Substitutions in a minibinder against a Cytophagales DUF5655 protein

The target is a DUF5655 domain-containing protein from Cytophagales: MTTVLDGFLNIIKEYTIIQDREDHKIRENKIKIIFSDSTILEATEIEIFSLKKRKYSYQWMDSNFQLLIRWDNALHHKHISSFPHHKHISDEKNIFDSHDISLKEVLEAISAKIKSQSAPPYST

The starting design is a minibinder of 86 residues: MEPPLNVVEVPADGSGSVFYEIYLEGREVVVRKTGKSRRSVERLIARLRRHGFDREADLLARARRPSDAVARAIRAMRILEEVARQ

Co-folded model of the target and the binder:
């Protein structure tokens, strides 16, 4: 899980490894990342080896812990075409299609947003 | 009380080295980007060798990726904490 962060260290202010455990049945990882713009990502991944199944929740929030986007694959929204994969934007009830997204892809999206907010170097 | 401060130097592409402070708080590990310090990785390596952990010292000394350097430094700090409790 933390290996993917190597490509994004330029936008990461700090990260916390909250959980990093594995037994013969599952691997569970939980990290919190604070970005250079003070937004926060909470990332949870659970790999179930016998089922070859990956459960994930990637929750991006502002500095006041208000939801920006959450990508997850919880089995709650059977009516959407991308089931079980979905995202919530700005509100838990705003549910949209999402693919089977990786943490790398989430970090790419966040990186792009952060870099678009940073003023590029001005030329004279 | 503030947690112990440990500093790890990791290679950075195009701009030299990036330094990280690593804090161990029981089960949680906090990694924070920081200023420059080059001495603590060498100290960790030397301490590992002094206590007979030459394989772990070699792995830390030869880490090429930032995530590998951080992971191996965390392992080194946990080993040395266990030794200190004895």
């Amino acid at each position: 899980m933390t290996t993917v962060l190597d490509g994004f260290l330029n936008i990461i202010k700090e990260y916390t490894i909250i959980q990093d455990r594995e037994d013969h049945k599952i691997r569970e990882n939980k990290i919190k990342i604070i970005f250079s713009d003070s937004t926060i990502l909470e990332a949870t991944e659970i790999e179930i080896f016998s089922l070859k199944k990956r459960k994930y929740s990637y929750q991006w929030m502002d500095s006041n812990f208000q939801l920006l986007i959450r990508w997850d694959n919880a089995l709650h929204h059977k009516h959407i075409s991308s089931f079980p994969h979905h995202k919530h934007i700005s509100d838990e009830k705003n549910i949209f299609d999402s693919h089977d997204i990786s943490l790398k892809e989430v970090l790419e999206a966040i990186s792009a947003k952060i870099k678009s907010q940073s003023a590029p170097p001005y030329s004279t | 009380m503030e947690p112990p401060l440990n500093v790890v130097e990791v290679p950075a592409d195009g701009s030299g080295s990036v330094f990280y402070e690593i804090y161990l708080e029981g089960r949680e590990v906090v990694v924070r980007k920081t200023g420059k310090s080059r001495r603590s990785v060498e100290r960790l390596i030397a301490r590992l060798r002094r206590h007979g952990f030459d394989r772990e010292a070699d792995l830390l000394a030869r880490a090429r990726r930032p995530s590998d350097a951080v992971a191996r430094a965390i392992r080194a700090m946990r080993i040395l904490e266990e030794v200190a409790r004895q």

The site comprises a target strand running from K13 to I18, the preceding loop residue I12, and a helical surface that includes T3, D6 and L9. The binder's third strand pairs with the target strand, with backbone hydrogen bonds from binder V29, V31 and K33 to target I17, Y15 and K13, respectively. Binder Y20, R65, P66 and S67 meet the helical surface. All structures and binding verdicts here come from computation, not experiment. Each variant is made from, and compared with, the best design so far, called the reference.

Y20->F + V29->D is predicted to be deleterious. In the reference, binder Y20 lies against target L9 and binder V29 against target I17. The variant cannot be placed reliably, so its contacts are unknown. A carboxylate beside isoleucine is a plausible cost, but its effect cannot be separated from that of losing the tyrosine hydroxyl.

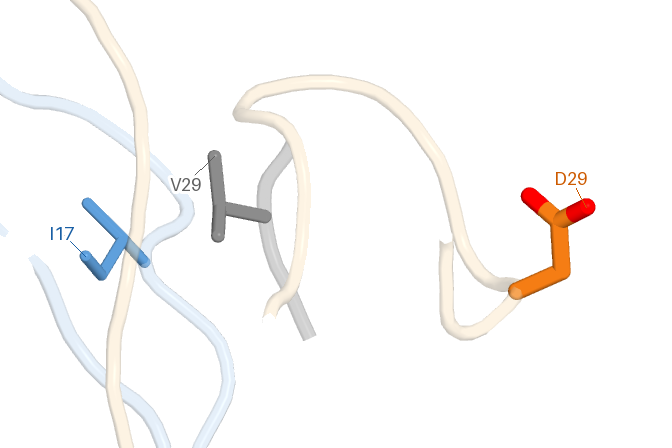
V29->D near target I17, overlaid on the reference pose, with the old side chain gray, the new one orange and the target blue. In every panel, a dashed line is a polar contact in that particular model; a bond that most other predictions lack is treated as absent in the text.

With E28->T, the modelled interface improves greatly, and this variant becomes the reference. The glutamate, on the binder's third strand, rested against target T16 and I18, whereas threonine only grazes target I17 and I18. Threonine generally suits strands, but the contacts do not explain the gain.

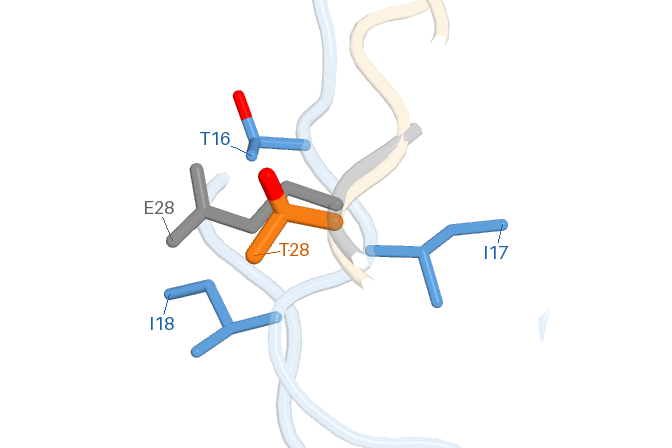
E28->T beside target T16, I17 and I18.

V29->N is predicted to impair binding severely. Valine supplied both backbone pairing and nonpolar contact with target I17, and no dependable pose emerges with asparagine. Because this substitution stands alone, it suggests that a polar side chain with less preference for strands is a poor fit here, even without a charge.

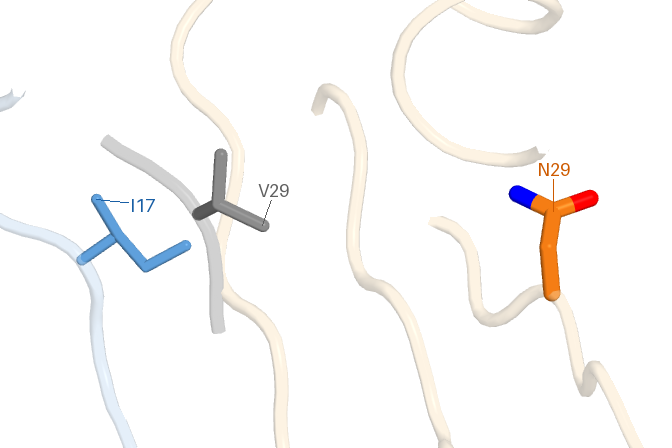
V29->N near target I17, overlaid on the reference pose.

E25->Q + G35->K is predicted to be beneficial, and both substitutions are carried forward. Binder position 25 lies in the second strand and position 35 in a loop, and neither holds a steady contact with the target before or after. The pair makes the binder more positive, which might suit a site containing target D6 and E14, but no direct interaction accounts for the result.

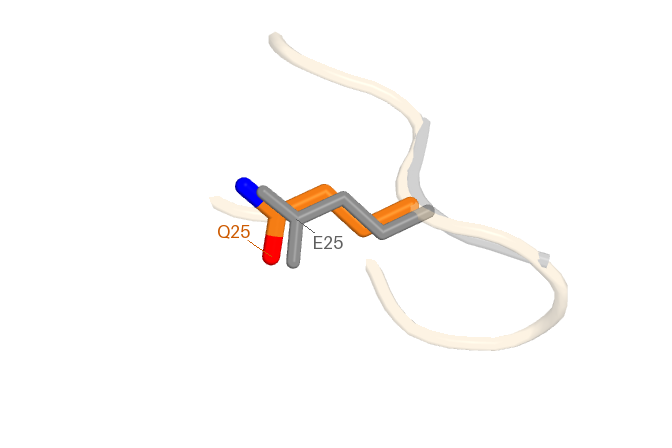
E25->Q, with no target residue close enough to be drawn.

On introducing V29->M + I74->S, the modelled interface deteriorates sharply. Methionine keeps the backbone hydrogen bond to target I17 but loses valine's packing, while serine removes a light touch on the same residue from the binder's third helix. Elsewhere, binder K33 loses its hydrogen bonds to the backbone of target L9 and I12, and binder P66 leaves target D6. New contacts from binder Y20 to the target L9 backbone and from binder R65 to target D6 apparently fail to compensate.

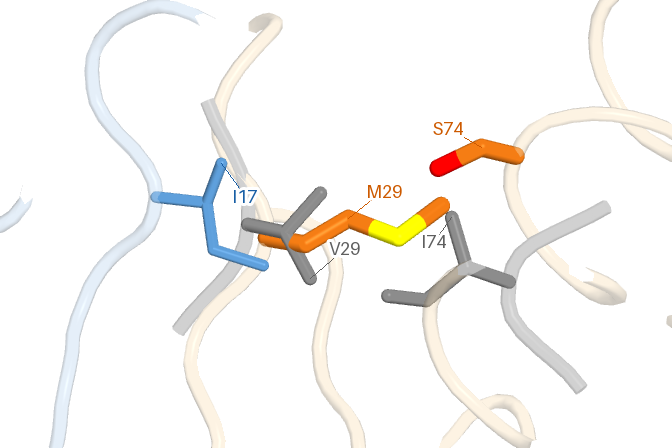
V29->M + I74->S around target I17.

T28->I + R32->H is predicted to be strongly deleterious. In the reference, binder T28 contacts target I18, and binder R32 lies along target E14 in a salt bridge. The variant's placement is uncertain. Histidine, shorter and mostly uncharged, would probably not sustain that bridge, although the isoleucine may also contribute.

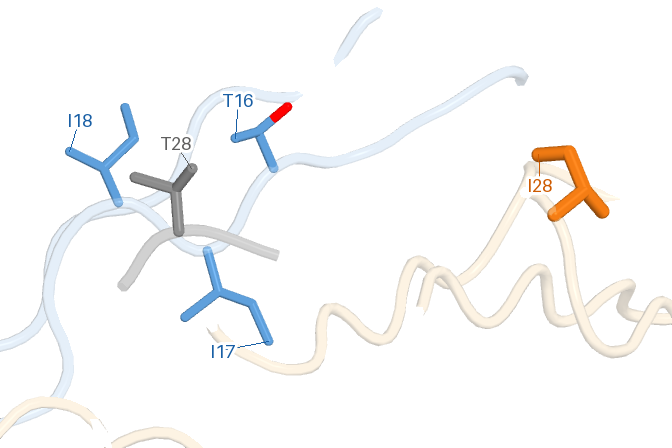
T28->I near target T16, I17 and I18, overlaid on the reference pose.

For V30->R + I74->A, the prediction is a large impairment of binding. Binder V30 touched target E14 and T16; arginine forms a salt bridge with the former but gives up the latter. Alanine loses the marginal contact with target I17, and binder K33 no longer bonds to the backbone of target I12. An added charge pair thus need not help, particularly when a hydrophobic residue that may support the binder's fold is shortened at the same time.

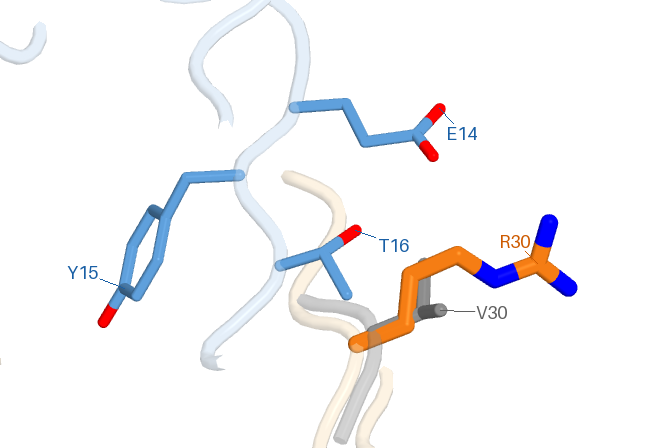
V30->R beside target E14, Y15 and T16.

P66->V is predicted to impair binding. Proline, at the start of the binder's third helix, fits against target D6 and L9, whereas valine retains only the leucine contact. The ring may offer both a closer fit and a fixed backbone at the point where this helix meets the target.

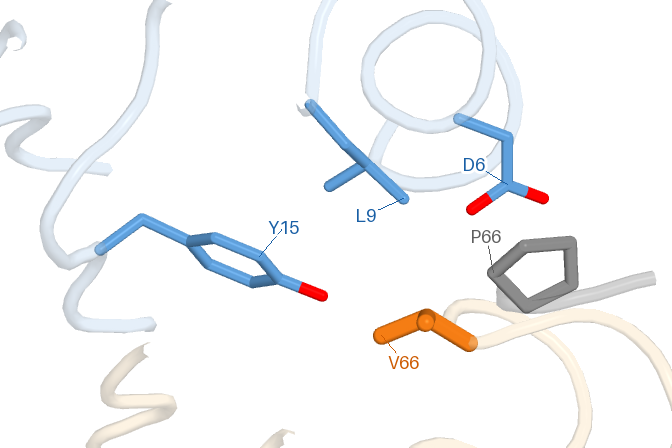
P66->V beside target D6, L9 and Y15.

With V31->K + R32->Y, the modelled interface deteriorates greatly, leaving no trustworthy pose. Binder V31 paired with and lay against target Y15, next to the salt bridge between binder R32 and target E14. The variant puts a charge at the nonpolar contact and removes one from the charged contact, and either change could be responsible.

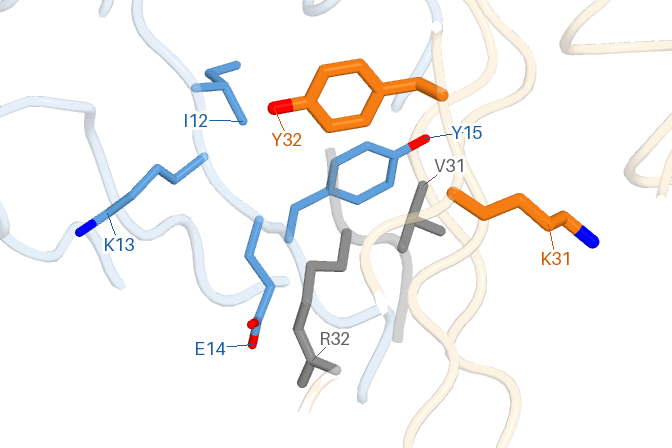
V31->K + R32->Y near target I12, K13, E14 and Y15, overlaid on the reference pose.

V29->M + K33->Q is predicted to be highly deleterious. Binder K33 paired with and leaned on target K13 while also bonding to the backbone of target L9 and I12. The new arrangement is too uncertain to assign contacts. Glutamine may be a poor substitute for lysine's ammonium group near backbone carbonyls, but methionine again replaces the valine facing target I17, so the cause remains open.

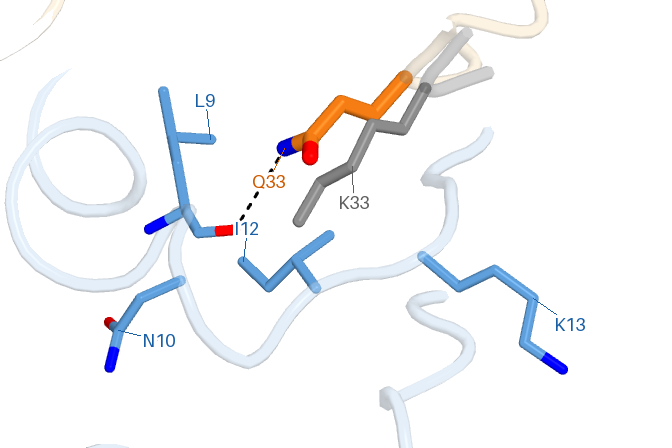
K33->Q with target L9, N10, I12 and K13.

I74->F is predicted to impair binding greatly. The isoleucine only brushed target I17, yet with phenylalanine the binder has no well-defined position on the target. So light a contact hardly explains the loss; the bulky ring may instead disturb the packing of the binder's third helix.

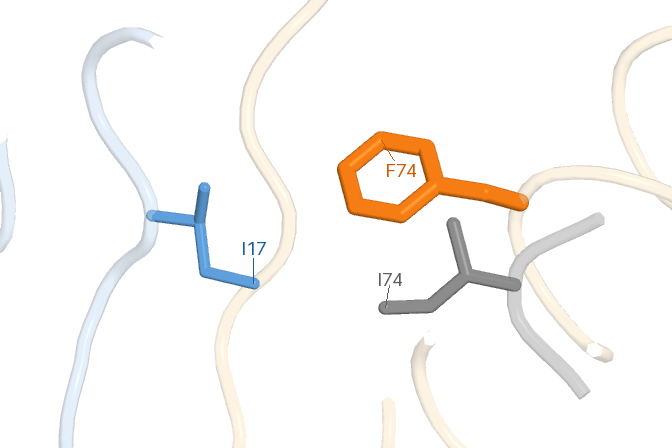
I74->F with target I17.

Under R27->E + R32->L, the modelled interface deteriorates severely. Binder R27, in a loop, made only glancing contact with target I17, while binder R32 bridged to target E14. No reliable complex is obtained. Leucine cannot form that salt bridge, and the charge reversal at position 27 may add to the cost.

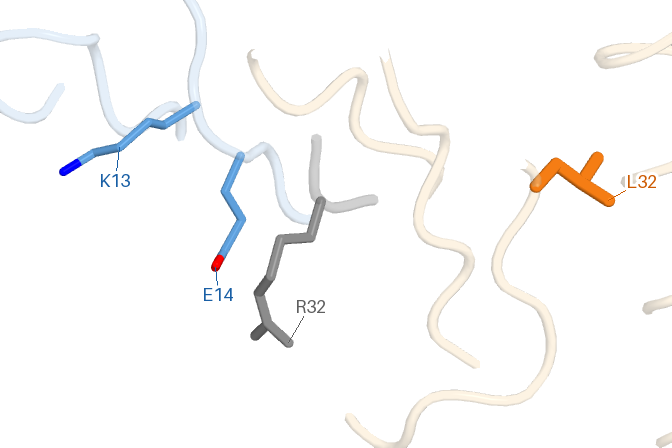
R32->L near target K13 and E14, overlaid on the reference pose.

V29->R + R32->Q is predicted to be strongly deleterious. The variant cannot be positioned with confidence, but it replaces both the valine that met target I17 and the arginine that met target E14. Net charge is unchanged, which suggests that the placement of charged and nonpolar side chains along this strand matters in its own right.

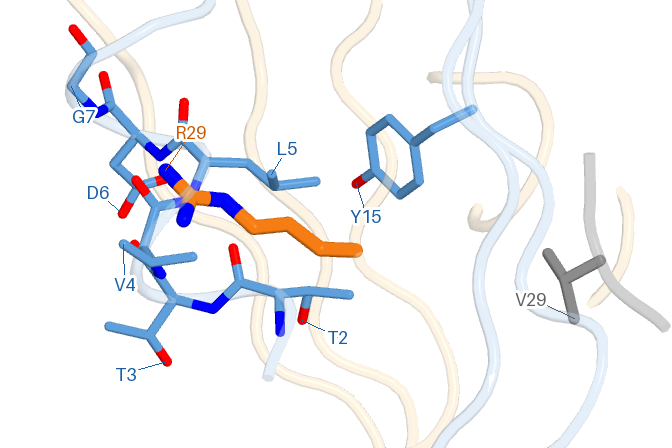
V29->R overlaid on the reference pose, with target T2 through G7 and Y15 drawn.

T28->E + V41->Q is predicted to improve binding, and the variant becomes the reference. The restored glutamate reaches target T16 as well as I18, whereas threonine rested only on the latter. Binder position 41, in the first helix, has no steady target contact in either form. Since the opposite exchange at position 28 was favored earlier, the gain may come from Q41 or from the background now containing Q25 and K35, but no variant separates these possibilities.

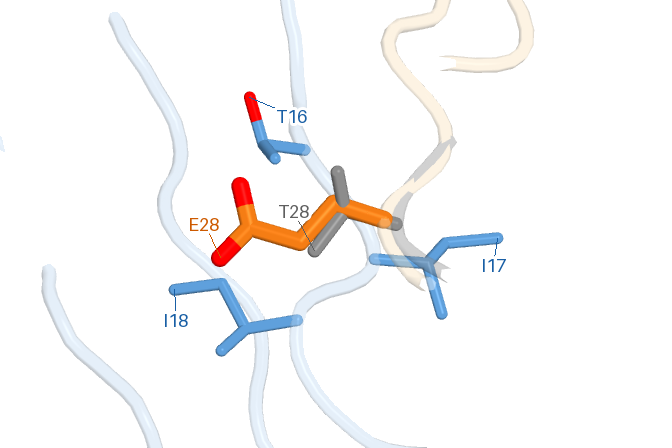
T28->E beside target T16, I17 and I18.

A12->V is predicted to be neutral, and the reference keeps alanine. Either side chain at this binder loop position only skims target L9, so the extra nonpolar bulk appears to find nothing useful to fill.

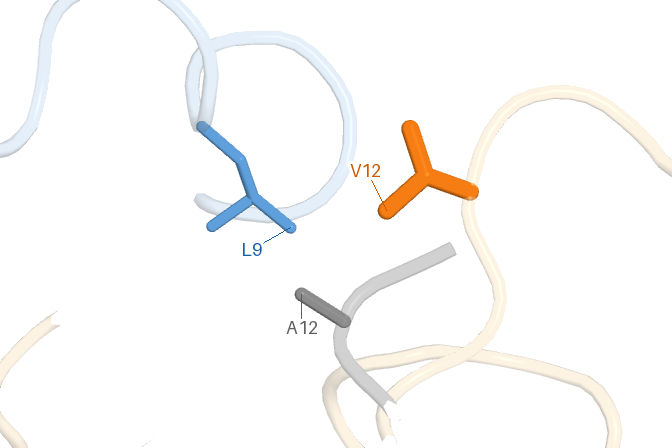
A12->V near target L9, with the reference binder overlaid on the variant's pose.

With E28->S + R65->H, the modelled interface deteriorates greatly. Serine trades the glutamate's packing against target T16 and I18 for faint contacts along that stretch. In the binder loop before the third helix, R65 lightly touched target T3 and D6, and histidine grazes only the aspartate. Both replacements are shorter, and lost reach at either could matter.

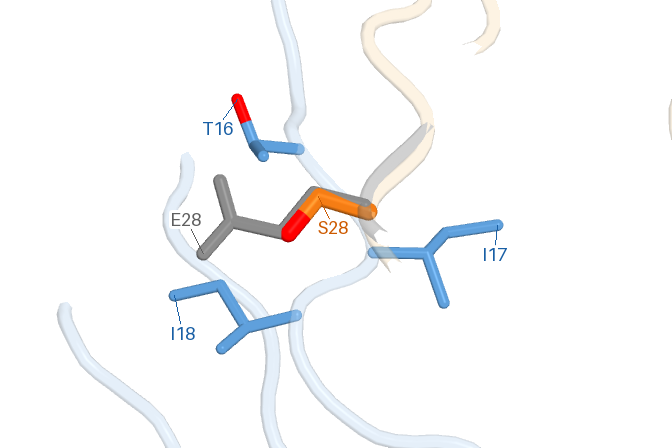
E28->S beside target T16, I17 and I18.

S67->I is predicted to impair binding severely. Serine, near the start of the binder's third helix, hydrogen-bonds to target D6 through both backbone and side chain. Isoleucine contacts target T2 and D6 without those bonds, and neighboring binder P66 loses its packing against target D6 and L9. A small hydroxyl side chain seems to let the aspartate approach the helix end in a way that a bulky hydrocarbon prevents.

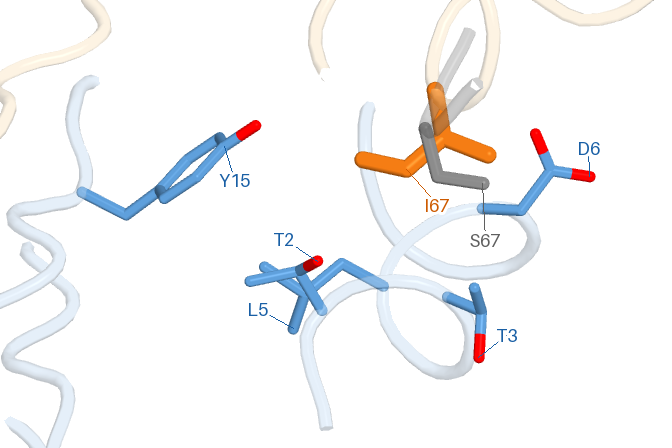
S67->I among target T2, T3, L5, D6 and Y15.

The combination E28->M + P66->Y is predicted to be highly deleterious. Methionine preserves the contacts with target T16 and I18, while tyrosine preserves those with target D6 and L9 and adds a hydrogen bond to target Y15. The contacts therefore do not explain the decline. Loss of proline's rigidity would fit both this result and that of P66->V, though the methionine cannot be excluded.

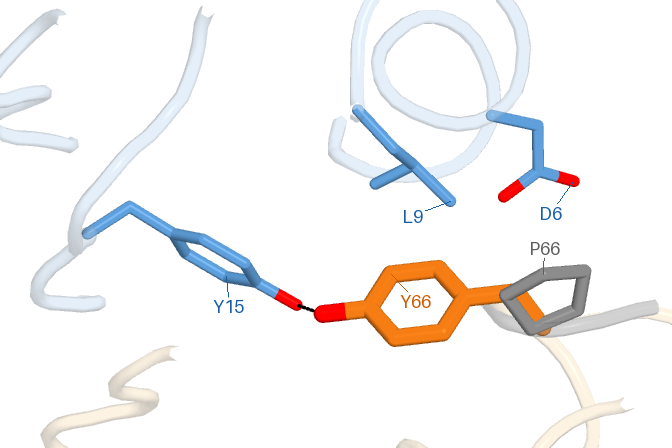
P66->Y beside target D6, L9 and Y15.

With K33->P + R65->S, the modelled interface deteriorates. Proline loses the lysine's hydrogen bonds to target L9, I12 and K13 and makes only weak contact with target I12 through E14, as might be expected of a residue lacking both a backbone NH and a side-chain donor. Serine gives up the light contacts with target T3 and D6, and binder V30 no longer rests against target E14.

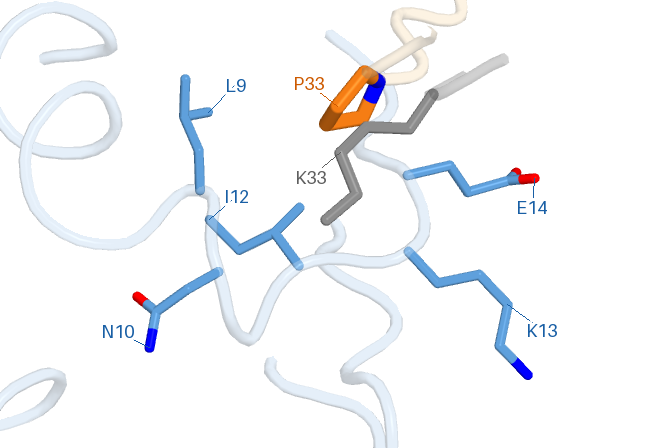
K33->P among target L9, N10, I12, K13 and E14.

The best design overall is the reference established by T28->E + V41->Q: MEPPLNVVEVPADGSGSVFYEIYLQGREVVVRKTKKSRRSQERLIARLRRHGFDREADLLARARRPSDAVARAIRAMRILEEVARQ

It differs from the start by E25->Q + G35->K + V41->Q, position 28 having returned to glutamate. Its interface is modelled with confidence, and its predicted binding is greatly improved over the start. None of the retained substitutions makes steady contact with the target, so their benefit is presumably indirect.

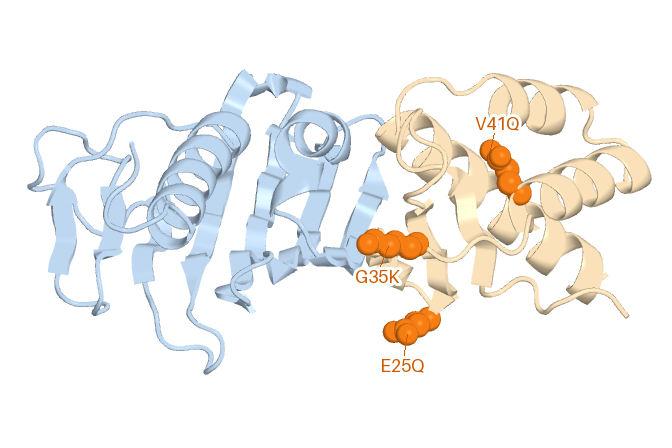
The final complex, with the target pale blue, the binder pale orange and the side chains that differ from the start as orange spheres.

The predictions favor a binder strand that pairs with target K13 through I17 and matches its side chains position by position. On the binder, this means compact, branched nonpolar residues at V29, V30 and V31, a long positive side chain at R32 for target E14, and lysine at position 33 to reach the backbone of target L9 and I12. Of these positions, only 29 is tested alone, so the other preferences are inferred from contacts and paired substitutions. Binder position 28 accommodates glutamate or threonine, depending perhaps on the background.

Against the target helix, the predictions favor keeping binder P66 for its fit to target D6 and L9, and a small hydrogen-bonding residue at binder S67 for target D6. Binder Y20 also stays against target L9, and binder I74 appears worth keeping despite its slight contact. The changes to avoid are polar or long side chains at binder position 29, loss of the charge at 32 or 33, replacement of the proline at 66, and added bulk at 67 or 74. The remaining room for predicted improvement may lie away from the contact surface, where the retained substitutions sit.